# A nanobody against a Kingella surface-adhesin E family protein

The binder covers a stretch of strands, the loops around them and a helix on a surface-adhesin E family protein from Kingella. This surface mixes aromatic and aliphatic side chains with polar and acidic ones. The structures and effects described here are a model's predictions, plausible but unverified by experiment.

Target sequence: MKKLSVLLCLLGLSGTGWAESLIIIGITNDGVLYGDLSSRTPNRAWFVYNYTKPQKLPFNPRKFYTQVKFYVEINCSTRQLAILTSISYSRSGRVIDNQTPQYPQLSYVTPGTWGEDMYQFVCHSYPQ

Starting nanobody: EVQLVESGGGLVQAGGSLRLSCVASGIDIFLDTMAWYRQPPGNERDWVATIALARTDYADSVKGRFTVSRDNAKNTLYLQMNSLEPEDTATYYCWDNTSDIWGQGTLVTVSS

Predicted complex (target, then binder):
């Protein structure tokens, strides 16, 4: 049963197939984090986060999103990351919000956080 | 055992500044939608500011004066409050949407 819940998340709502090569890089009670292998560069990748509970938009409380896609830049030598773009999707797959800040906020990567999982995905690339 | 603990409140003169902190434990807040709310004396809790990944939003009454940010290394949400007015007097709460957990609040009093 626990294994089926992961597979159902992968099968359920993407709807477009698996050309993006999403792999699970983190699971918690709150959601599942995926990395997109097909988008990965030496310092950037797309990630997808699926929430177990719908997330409200506080500035528009009638709108909910269940999935975000976000583009991350990581400095592998300094262990810093920034979210360059984020796109939030409803359960039905409609875009609820799309943000690309002019001055992305830098965050340090800390062990035991989502930042570490994203860092490992981008900075510890597969052998070629 | 998710906990949010606010600090940094106090008494400040109008025109002054304060920085509030909200330290989270038992949860990684990096991917969460988090917000600041405030409850003025005798009033209901009002939304102040929100941070969600690359997005920040502010109530009109604080726009241009308040800045929400977070430090993922410290698992901490911040509210920088500048140009404080007596109408900003309230108990300030942080909130995490994913866990639906509130902090216990920190009191800010702005004297004229």
């Amino acid at each position: 049963m626990k294994k089926l819940s992961v597979l159902l998340c992968l099968l359920g709502l993407s709807g477009t197939g698996w050309a993006e090569s999403l792999i699970i890089i983190g699971i918690t009670n709150d959601g599942v984090l995926y990395g997109d292998l097909s988008s990965r560069t030496p310092n950037r990748a797309w990630f997808v986060y699926n929430y177990t509970k719908p997330q409200k938009l506080p500035f528009n409380p009638r709108k909910f999103y269940t999935q975000v896609k976000f583009y991350v830049e990581i400095n592998c030598s300094t262990r810093q990351l920034a979210i360059l773009t984020s796109i939030s999707y409803s359960r039905s797959g409609r875009v609820i919000d799309n943000q690309t800040p002019q001055y992305p906020q830098l965050s340090y990567v800390t062990p035991g956080t989502w930042g570490e999982d994203m860092y490992q995905f981008v900075c510890h690339s597969y052998p070629q | 055992e998710v906990q949010l603990v606010e600090s940094g409140g106090g008494l400040v003169q109008a025109g002054g500044s304060l920085r509030l902190s909200c330290v989270a434990s038992g949860i990684d807040i990096f991917l969460d939608t988090m917000a600041w709310y405030r409850q003025p004396p005798g009033n209901e809790r009002d939304w102040v500011a929100t941070i969600a990944l690359a997005r920040t939003d502010y109530a009109d009454s604080v726009k241009g004066r308040f800045t929400v940010s977070r430090d993922n290394a410290k698992n901490t949400l911040y509210l920088q409050m500048n140009s404080l007015e007596p109408e900003d007097t309230a108990t300030y709460y942080c909130w995490d949407n994913t866990s639906d957990i509130w902090g216990q609040g920190t009191l800010v009093t702005v004297s004229s």

Numbering runs sequentially along each chain, without antibody conventions. Each mutant is compared with the parent, the best design so far. Edited residues always belong to the binder, and the residues they touch belong to the target.

## CDR2 and its neighbours

The first edit is T50V, in CDR2, where Thr50 rests on target Pro58. This mutant is predicted to bind more strongly than the starting design and becomes the parent. Val50 touches both Pro58 and Phe59, and binder Ala54 gains a backbone hydrogen bond to target Ser86. Trading a hydroxyl for a methyl probably suits this nonpolar patch.

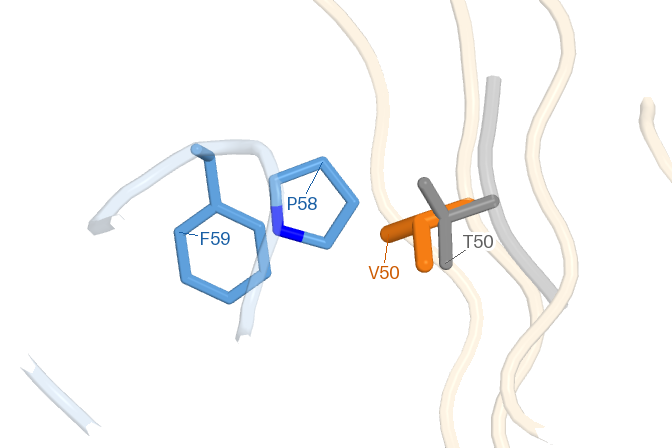
T50V beside Pro58 and Phe59, with the old side chain gray, the new one orange and target residues blue. These views use one predicted model apiece and draw its polar contacts as dashes; only those that persist from model to model count as bonds in the text.

Next come V50T, A54L and N97G. Val50 touches Pro58 and Phe59, Ala54 meets Ser86 and Pro101, and Asn97 in CDR3 hydrogen-bonds to Lys53 and Gln55. Predicted binding improves, and all three edits carry forward. Leu54 spreads across Ile83, Ser86, Gln99 and Pro101, while Thr50 gives up Phe59 and Gly97 has no steady partner. Leucine's added burial may outweigh those losses, though its effect is not isolated.

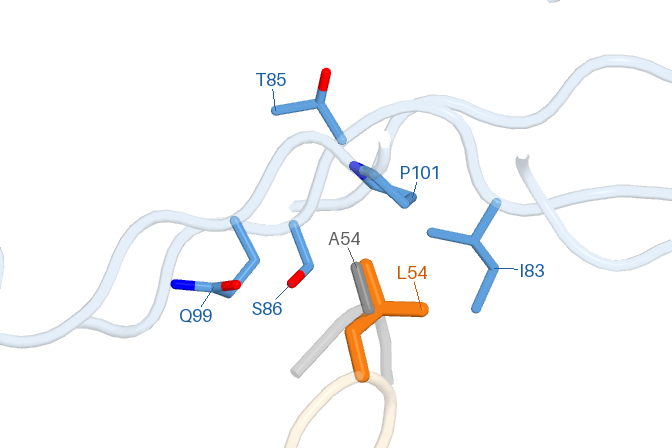
A54L with target Ile83, Thr85, Ser86, Gln99 and Pro101.

L31D, R55L and D57Y alter CDR1 and CDR2 together. Leu31 sits against Tyr49, Phe70 and Trp114, Arg55 forms a salt bridge with Asp97, and Asp57 touches Pro58 and Phe59. I read the prediction as a large loss for binding. The binder docks differently, with Asp31 keeping only Trp114, Leu55 moving to Tyr65, Val68 and Phe70, and Tyr57 adding target Leu57. Placing a charge among aromatic rings and removing a salt bridge are both plausible costs.

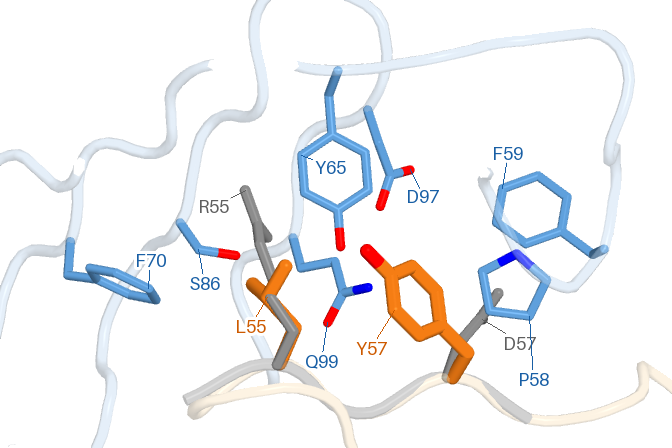
R55L and D57Y near target Pro58, Phe59, Tyr65, Phe70 and Asp97, with the old binder laid onto the new pose.

T98I changes a CDR3 threonine that touches Asp30, Tyr51 and Gln55, hydrogen-bonding to the last. The computed verdict is strongly unfavorable. Ile98 keeps the same neighbours but loses the hydrogen bond, which suggests that this polar spot needs the hydroxyl.

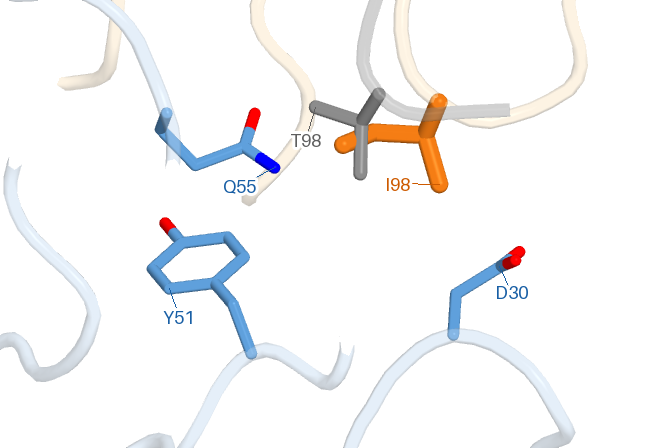
T98I with target Asp30, Tyr51 and Gln55.

T50V returns alongside D57E. Thr50 touches Pro58, and Asp57 touches Pro58 and Phe59. In this binder the pair boosts predicted binding, giving a new parent. Val50 regains Phe59, Glu57 touches only Phe59, and the binder's framework Trp47 settles on both target residues. Valine's earlier result makes it the likelier contributor.

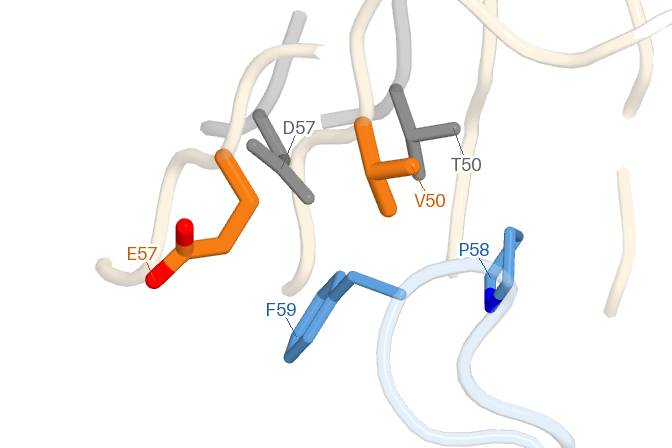
D57E and T50V with target Pro58 and Phe59.

## CDR1 at the helix and CDR3 at the loop

D28T edits CDR1, where Asp28 lies against Thr113 and Trp114 and hydrogen-bonds to the Trp114 backbone. The modelled complex seems much more loosely bound. Thr28 retains only Thr113. A carboxylate is well suited to accepting a backbone hydrogen bond near the start of a helix, and threonine apparently cannot stand in.

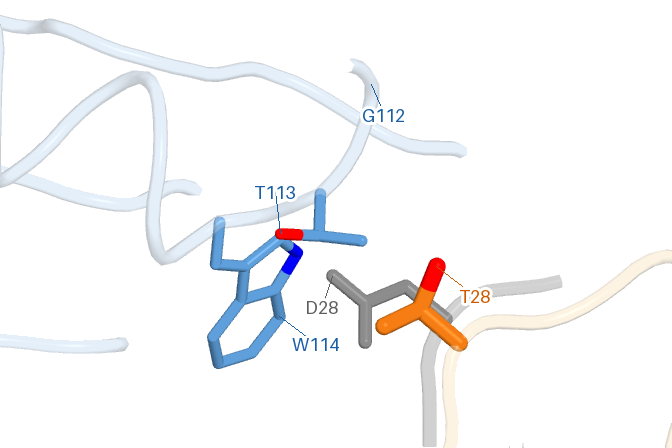
D28T with target Gly112, Thr113 and Trp114.

W95G removes a CDR3 ring that leans on Pro58. This mutant is expected to bind far more weakly than the parent. Gly95 has no steady contact, and binder Thr98 loses target Asp30 and Tyr51. The tryptophan may both cover the proline and brace CDR3.

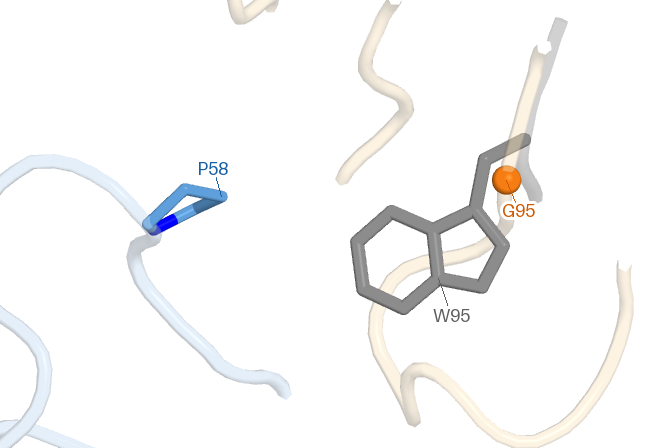
W95G with target Pro58.

D28E, T33P and G97T arrive together. Asp28 holds the Trp114 backbone, Thr33 hydrogen-bonds to Tyr65, and Gly97 just grazes Gln55. Predicted binding worsens sharply. The model finds no reliable placement for the binder, so contacts cannot explain the result, although proline could not supply the Thr33 hydrogen bond.

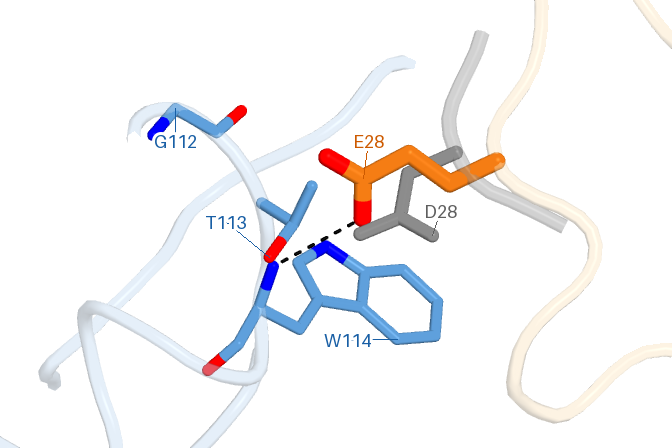
D28E with target Gly112, Thr113 and Trp114.

## The aromatic cluster and the strands

The next mutant carries L31F, L54F and R55S. Leu31 sits in the aromatic cluster of Tyr49, Phe70 and Trp114, Leu54 spans Ile83, Thr85, Ser86, Gln99 and Pro101, and Arg55 pairs with Asp97. As I see it, this is a major predicted loss. Phe31 adds Leu33 and packs against Tyr51, but Phe54 keeps only Gln99, and Ser55 offers Asp97 just a hydrogen bond. The thinner CDR2 contact could contribute, as could crowding at position 31.

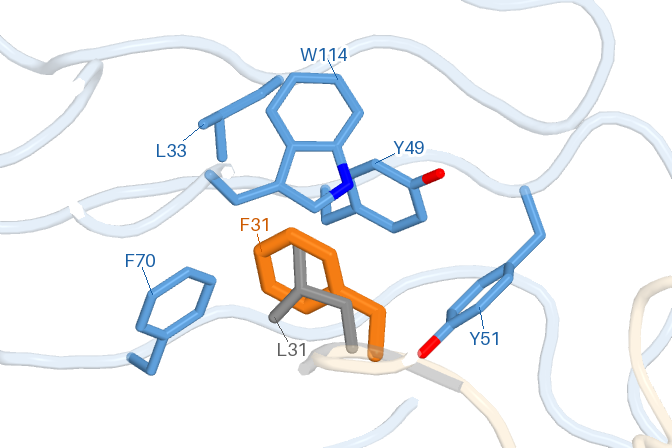
L31F with target Leu33, Tyr49, Tyr51, Phe70 and Trp114.

L31V, L53W and E57W follow. Leu31 occupies the aromatic cluster, Leu53 touches Val68, Phe70, Ile83 and Ser86, and Glu57 touches Phe59. The computed call is heavily unfavorable. The binder shifts: Val31 loses Phe70 and Trp114, Trp53 turns toward Tyr49 and Tyr51, and Trp57 adds target Leu57 and Pro58. Binder Asp28 and Thr33 lose their hydrogen bonds, perhaps because the larger rings displace the loops.

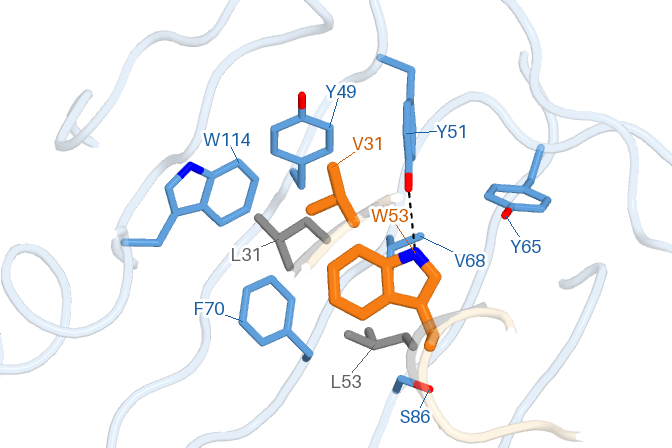
L53W and L31V with target Tyr49, Tyr51, Val68, Phe70 and Trp114.

L54F now appears alone, replacing the leucine that stretches from Ile83 to Pro101. In this binder it reduces predicted binding. Phe54 finds other partners, including target Leu57, Tyr65, Val68 and Asp97, but leaves Ile83 and Pro101. The ring seems not to fit the leucine's niche, and its new contacts do not compensate.

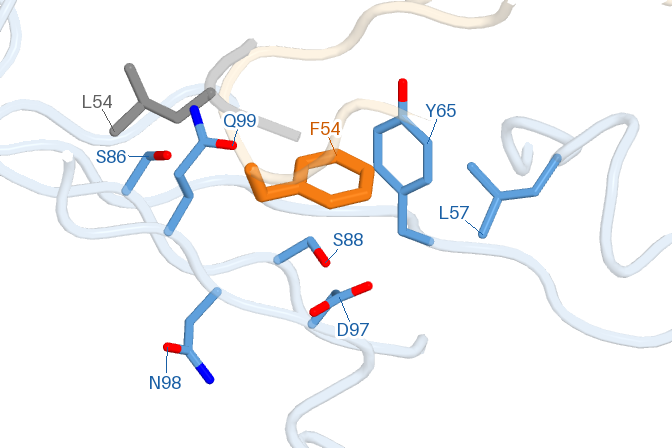
L54F near target Leu57, Tyr65, Ser86, Asp97 and Gln99, with the old binder laid onto the new pose.

A52L and R55I both lie in CDR2. Ala52 only brushes target Leu57 and Tyr65, while Arg55 lies along Phe59 and Gln99 and pairs with Asp97. With these edits the modelled complex seems more loosely bound. Leu52 reaches Tyr65, but Ile55 touches only Asp97. Setting a nonpolar side chain against that acid, with no salt bridge, is a likely cost.

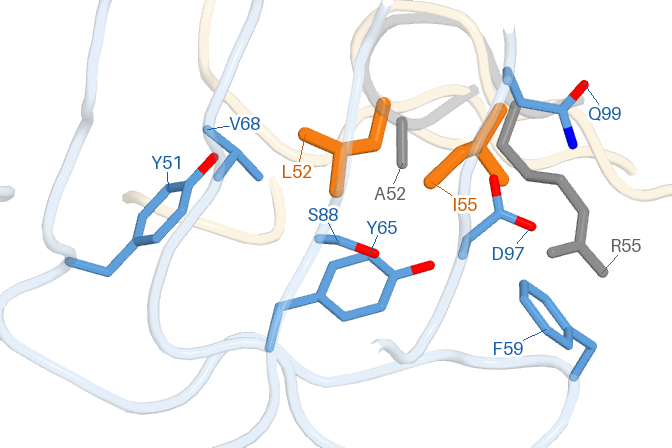
R55I and A52L with target Phe59, Tyr65, Asp97 and Gln99.

## The helix face and its surroundings

F30S, L31F and G97N make up the next mutant. Phe30 covers Ile83, Trp114 and Met118, Leu31 sits in the aromatic cluster, and Gly97 skims Gln55. This mutant is predicted to bind much more weakly than the parent. No trustworthy pose emerges to show why, though serine would be a poor cover for so hydrophobic a surface.

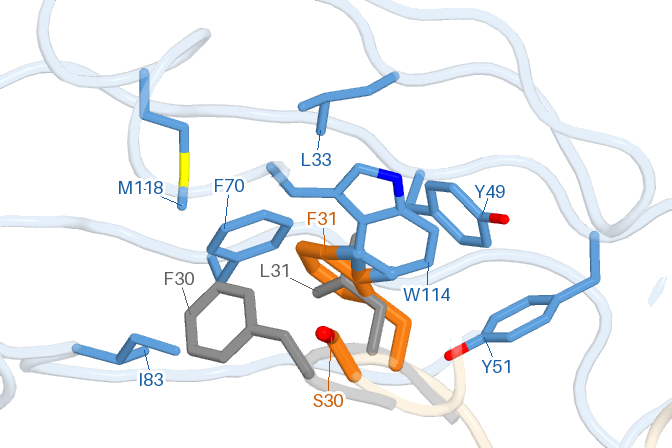
L31F and F30S with target Tyr49, Phe70, Ile83, Trp114 and Met118.

D28F and L53E exchange charged and nonpolar character at two sites. Asp28 bonds to the Trp114 backbone, and Leu53 nestles among Val68, Phe70 and Ile83. Expected binding falls steeply. Again the placement is too uncertain to read, but chemistry suggests a lost hydrogen bond at one site and an unwelcome charge at the other.

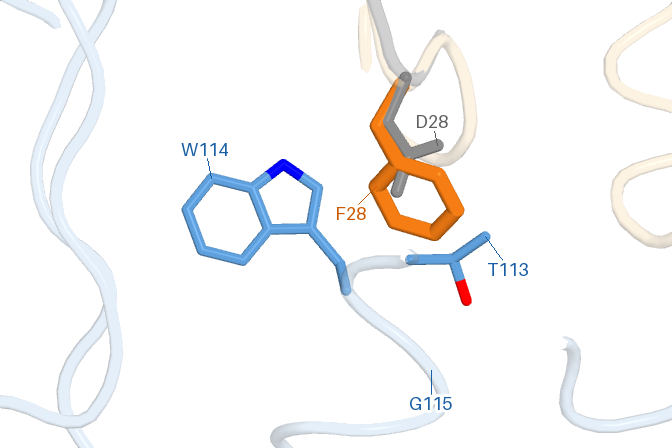
D28F near target Thr113, Trp114 and Gly115, with the mutant laid onto the earlier design's pose.

D28M alone replaces the aspartate that meets Thr113 and Trp114. To my eye, the prediction is a severe loss. Met28 touches Trp114 without bonding to its backbone. Together with D28T, this points to the hydrogen bond mattering more than simple contact.

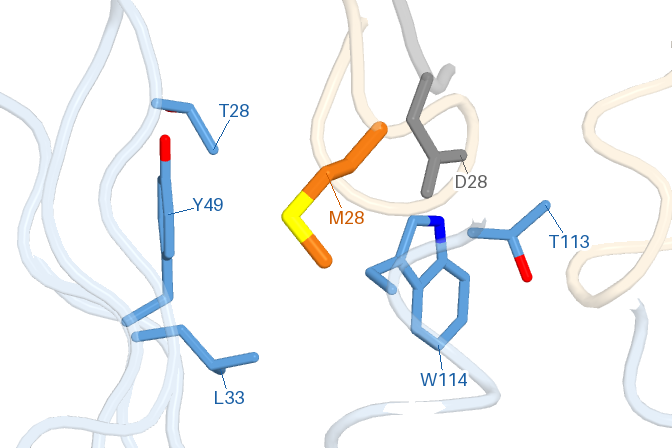
D28M with target Leu33, Tyr49, Thr113 and Trp114.

F30M is paired with E57S. Phe30 covers Ile83, Trp114 and Met118, and Glu57 touches Phe59. The computed call is favorable, and this mutant becomes the parent. Met30 and Ser57 keep the same partners, while the binder's framework Arg70 gains a backbone hydrogen bond to target Gln105. A flexible methionine may fit the helix more comfortably, but the contacts explain little and neither edit can be credited alone.

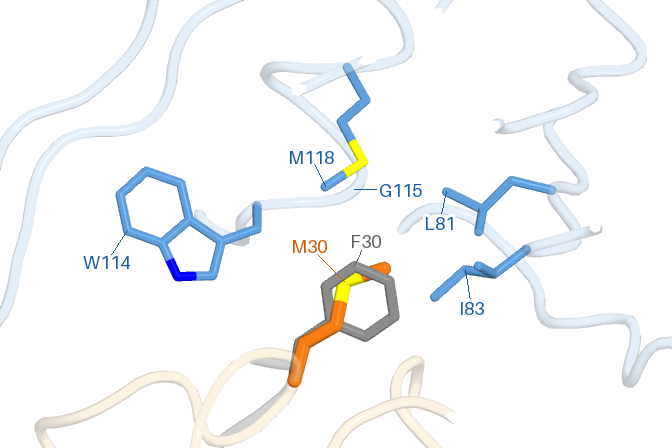
F30M with target Leu81, Ile83, Trp114, Gly115 and Met118.

## The central leucines

A52L, L53S and L54V rewrite consecutive CDR2 positions. Ala52 hardly reaches the target, whereas Leu53 and Leu54 cover the strands around Ile83 and Ser86. In this binder the trio greatly reduces predicted binding. Leu52 meets target Leu57, Tyr65 and Asp97, but Ser53 only hydrogen-bonds to Ser86, and Val54 keeps just Ile83 and Pro101. The smaller side chains probably leave the strands poorly covered.

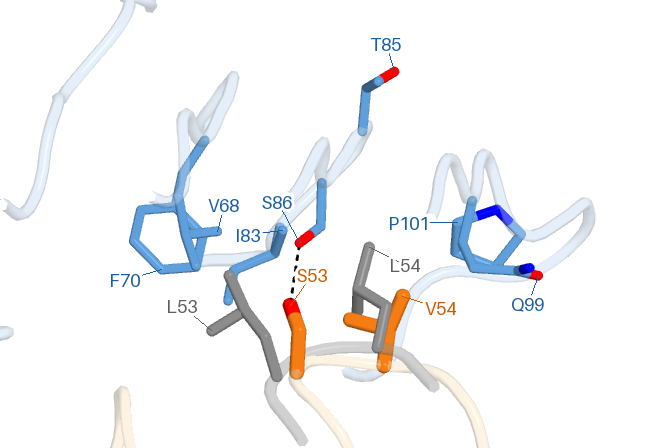
L54V and L53S with target Val68, Phe70, Ile83, Ser86 and Pro101.

L31F is now made alone. Leu31 touches Tyr49, Phe70 and Trp114, and its backbone bonds to Tyr51. The modelled complex seems far more loosely bound. Phe31 keeps all of these and adds packing against Leu33 and Tyr51, while binder Arg70 loses its bond to target Gln105. The contacts do not account for so large a drop, though the ring may crowd the cluster.

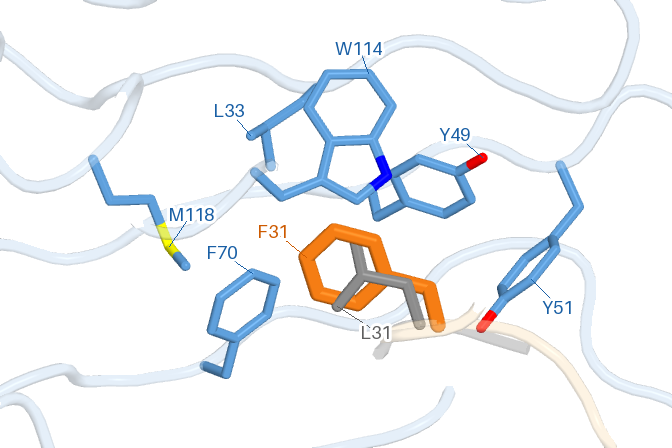
L31F with target Leu33, Tyr49, Tyr51, Phe70, Trp114 and Met118.

Another CDR2 mutant combines L54S, R55H and S57F. Leu54 spans Ile83 to Pro101, Arg55 pairs with Asp97, and Ser57 touches Phe59. It is predicted to bind far more weakly than the parent. Ser54 retains only Pro101, His55 swaps the salt bridge for a hydrogen bond, and Phe57 finds no new partner. Lost burial and lost charge pairing may both contribute.

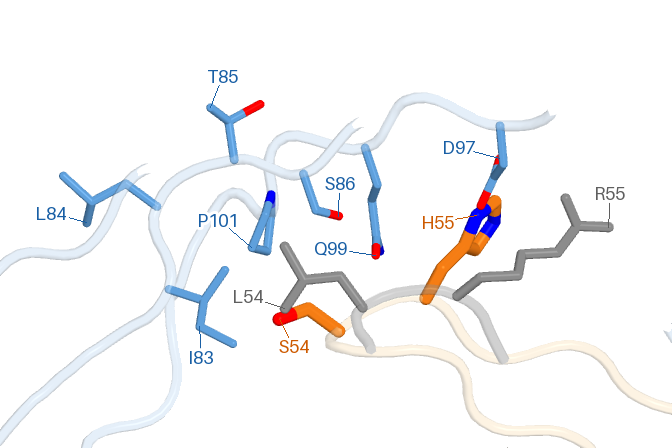
L54S and R55H with target Ile83, Ser86, Asp97, Gln99 and Pro101.

## The whole interface

The best design overall is the parent produced by F30M and E57S. It differs from the start by F30M, T50V, A54L, D57S and N97G, and is predicted to bind far better, with a confidently modelled interface.

Final nanobody: EVQLVESGGGLVQAGGSLRLSCVASGIDIMLDTMAWYRQPPGNERDWVAVIALLRTSYADSVKGRFTVSRDNAKNTLYLQMNSLEPEDTATYYCWDGTSDIWGQGTLVTVSS

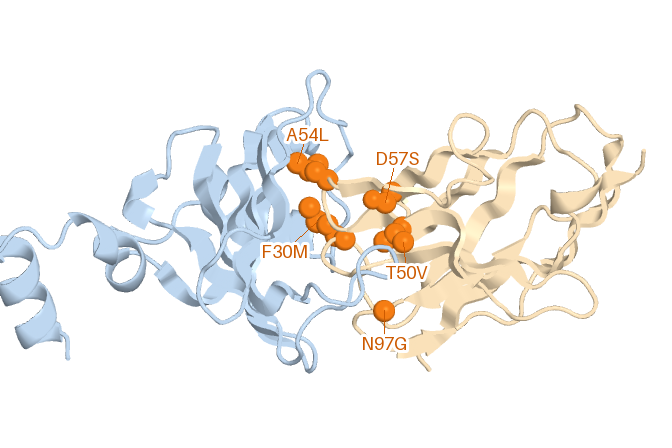
The final complex, with the target pale blue, the binder pale orange and side chains that differ from the start as orange spheres.

The predictions favor hydrophobic side chains of moderate size at the centre: binder Leu31 in the target's aromatic cluster, Leu53 and Leu54 across the strands, and Met30 against Ile83, Trp114 and Met118. The target's Pro58–Phe59 patch favors nonpolar cover from Val50, supported by Trp47 and Trp95. Binder position 57 seems more tolerant, accepting serine or an acid.

Around this core, the predictions favor keeping specific polar pairs: binder Asp28 with the target's Trp114 backbone, Thr98 with target Gln55 and, on evidence from combined edits only, Arg55 with target Asp97. They disfavor replacing these with nonpolar residues, removing Trp95, or putting phenylalanine at position 31 or 54. Mutants that shrink the central leucines or give them a charge also fare poorly, though always alongside other edits. On this target, a closely fitting side chain appears to be worth more than one that touches additional residues.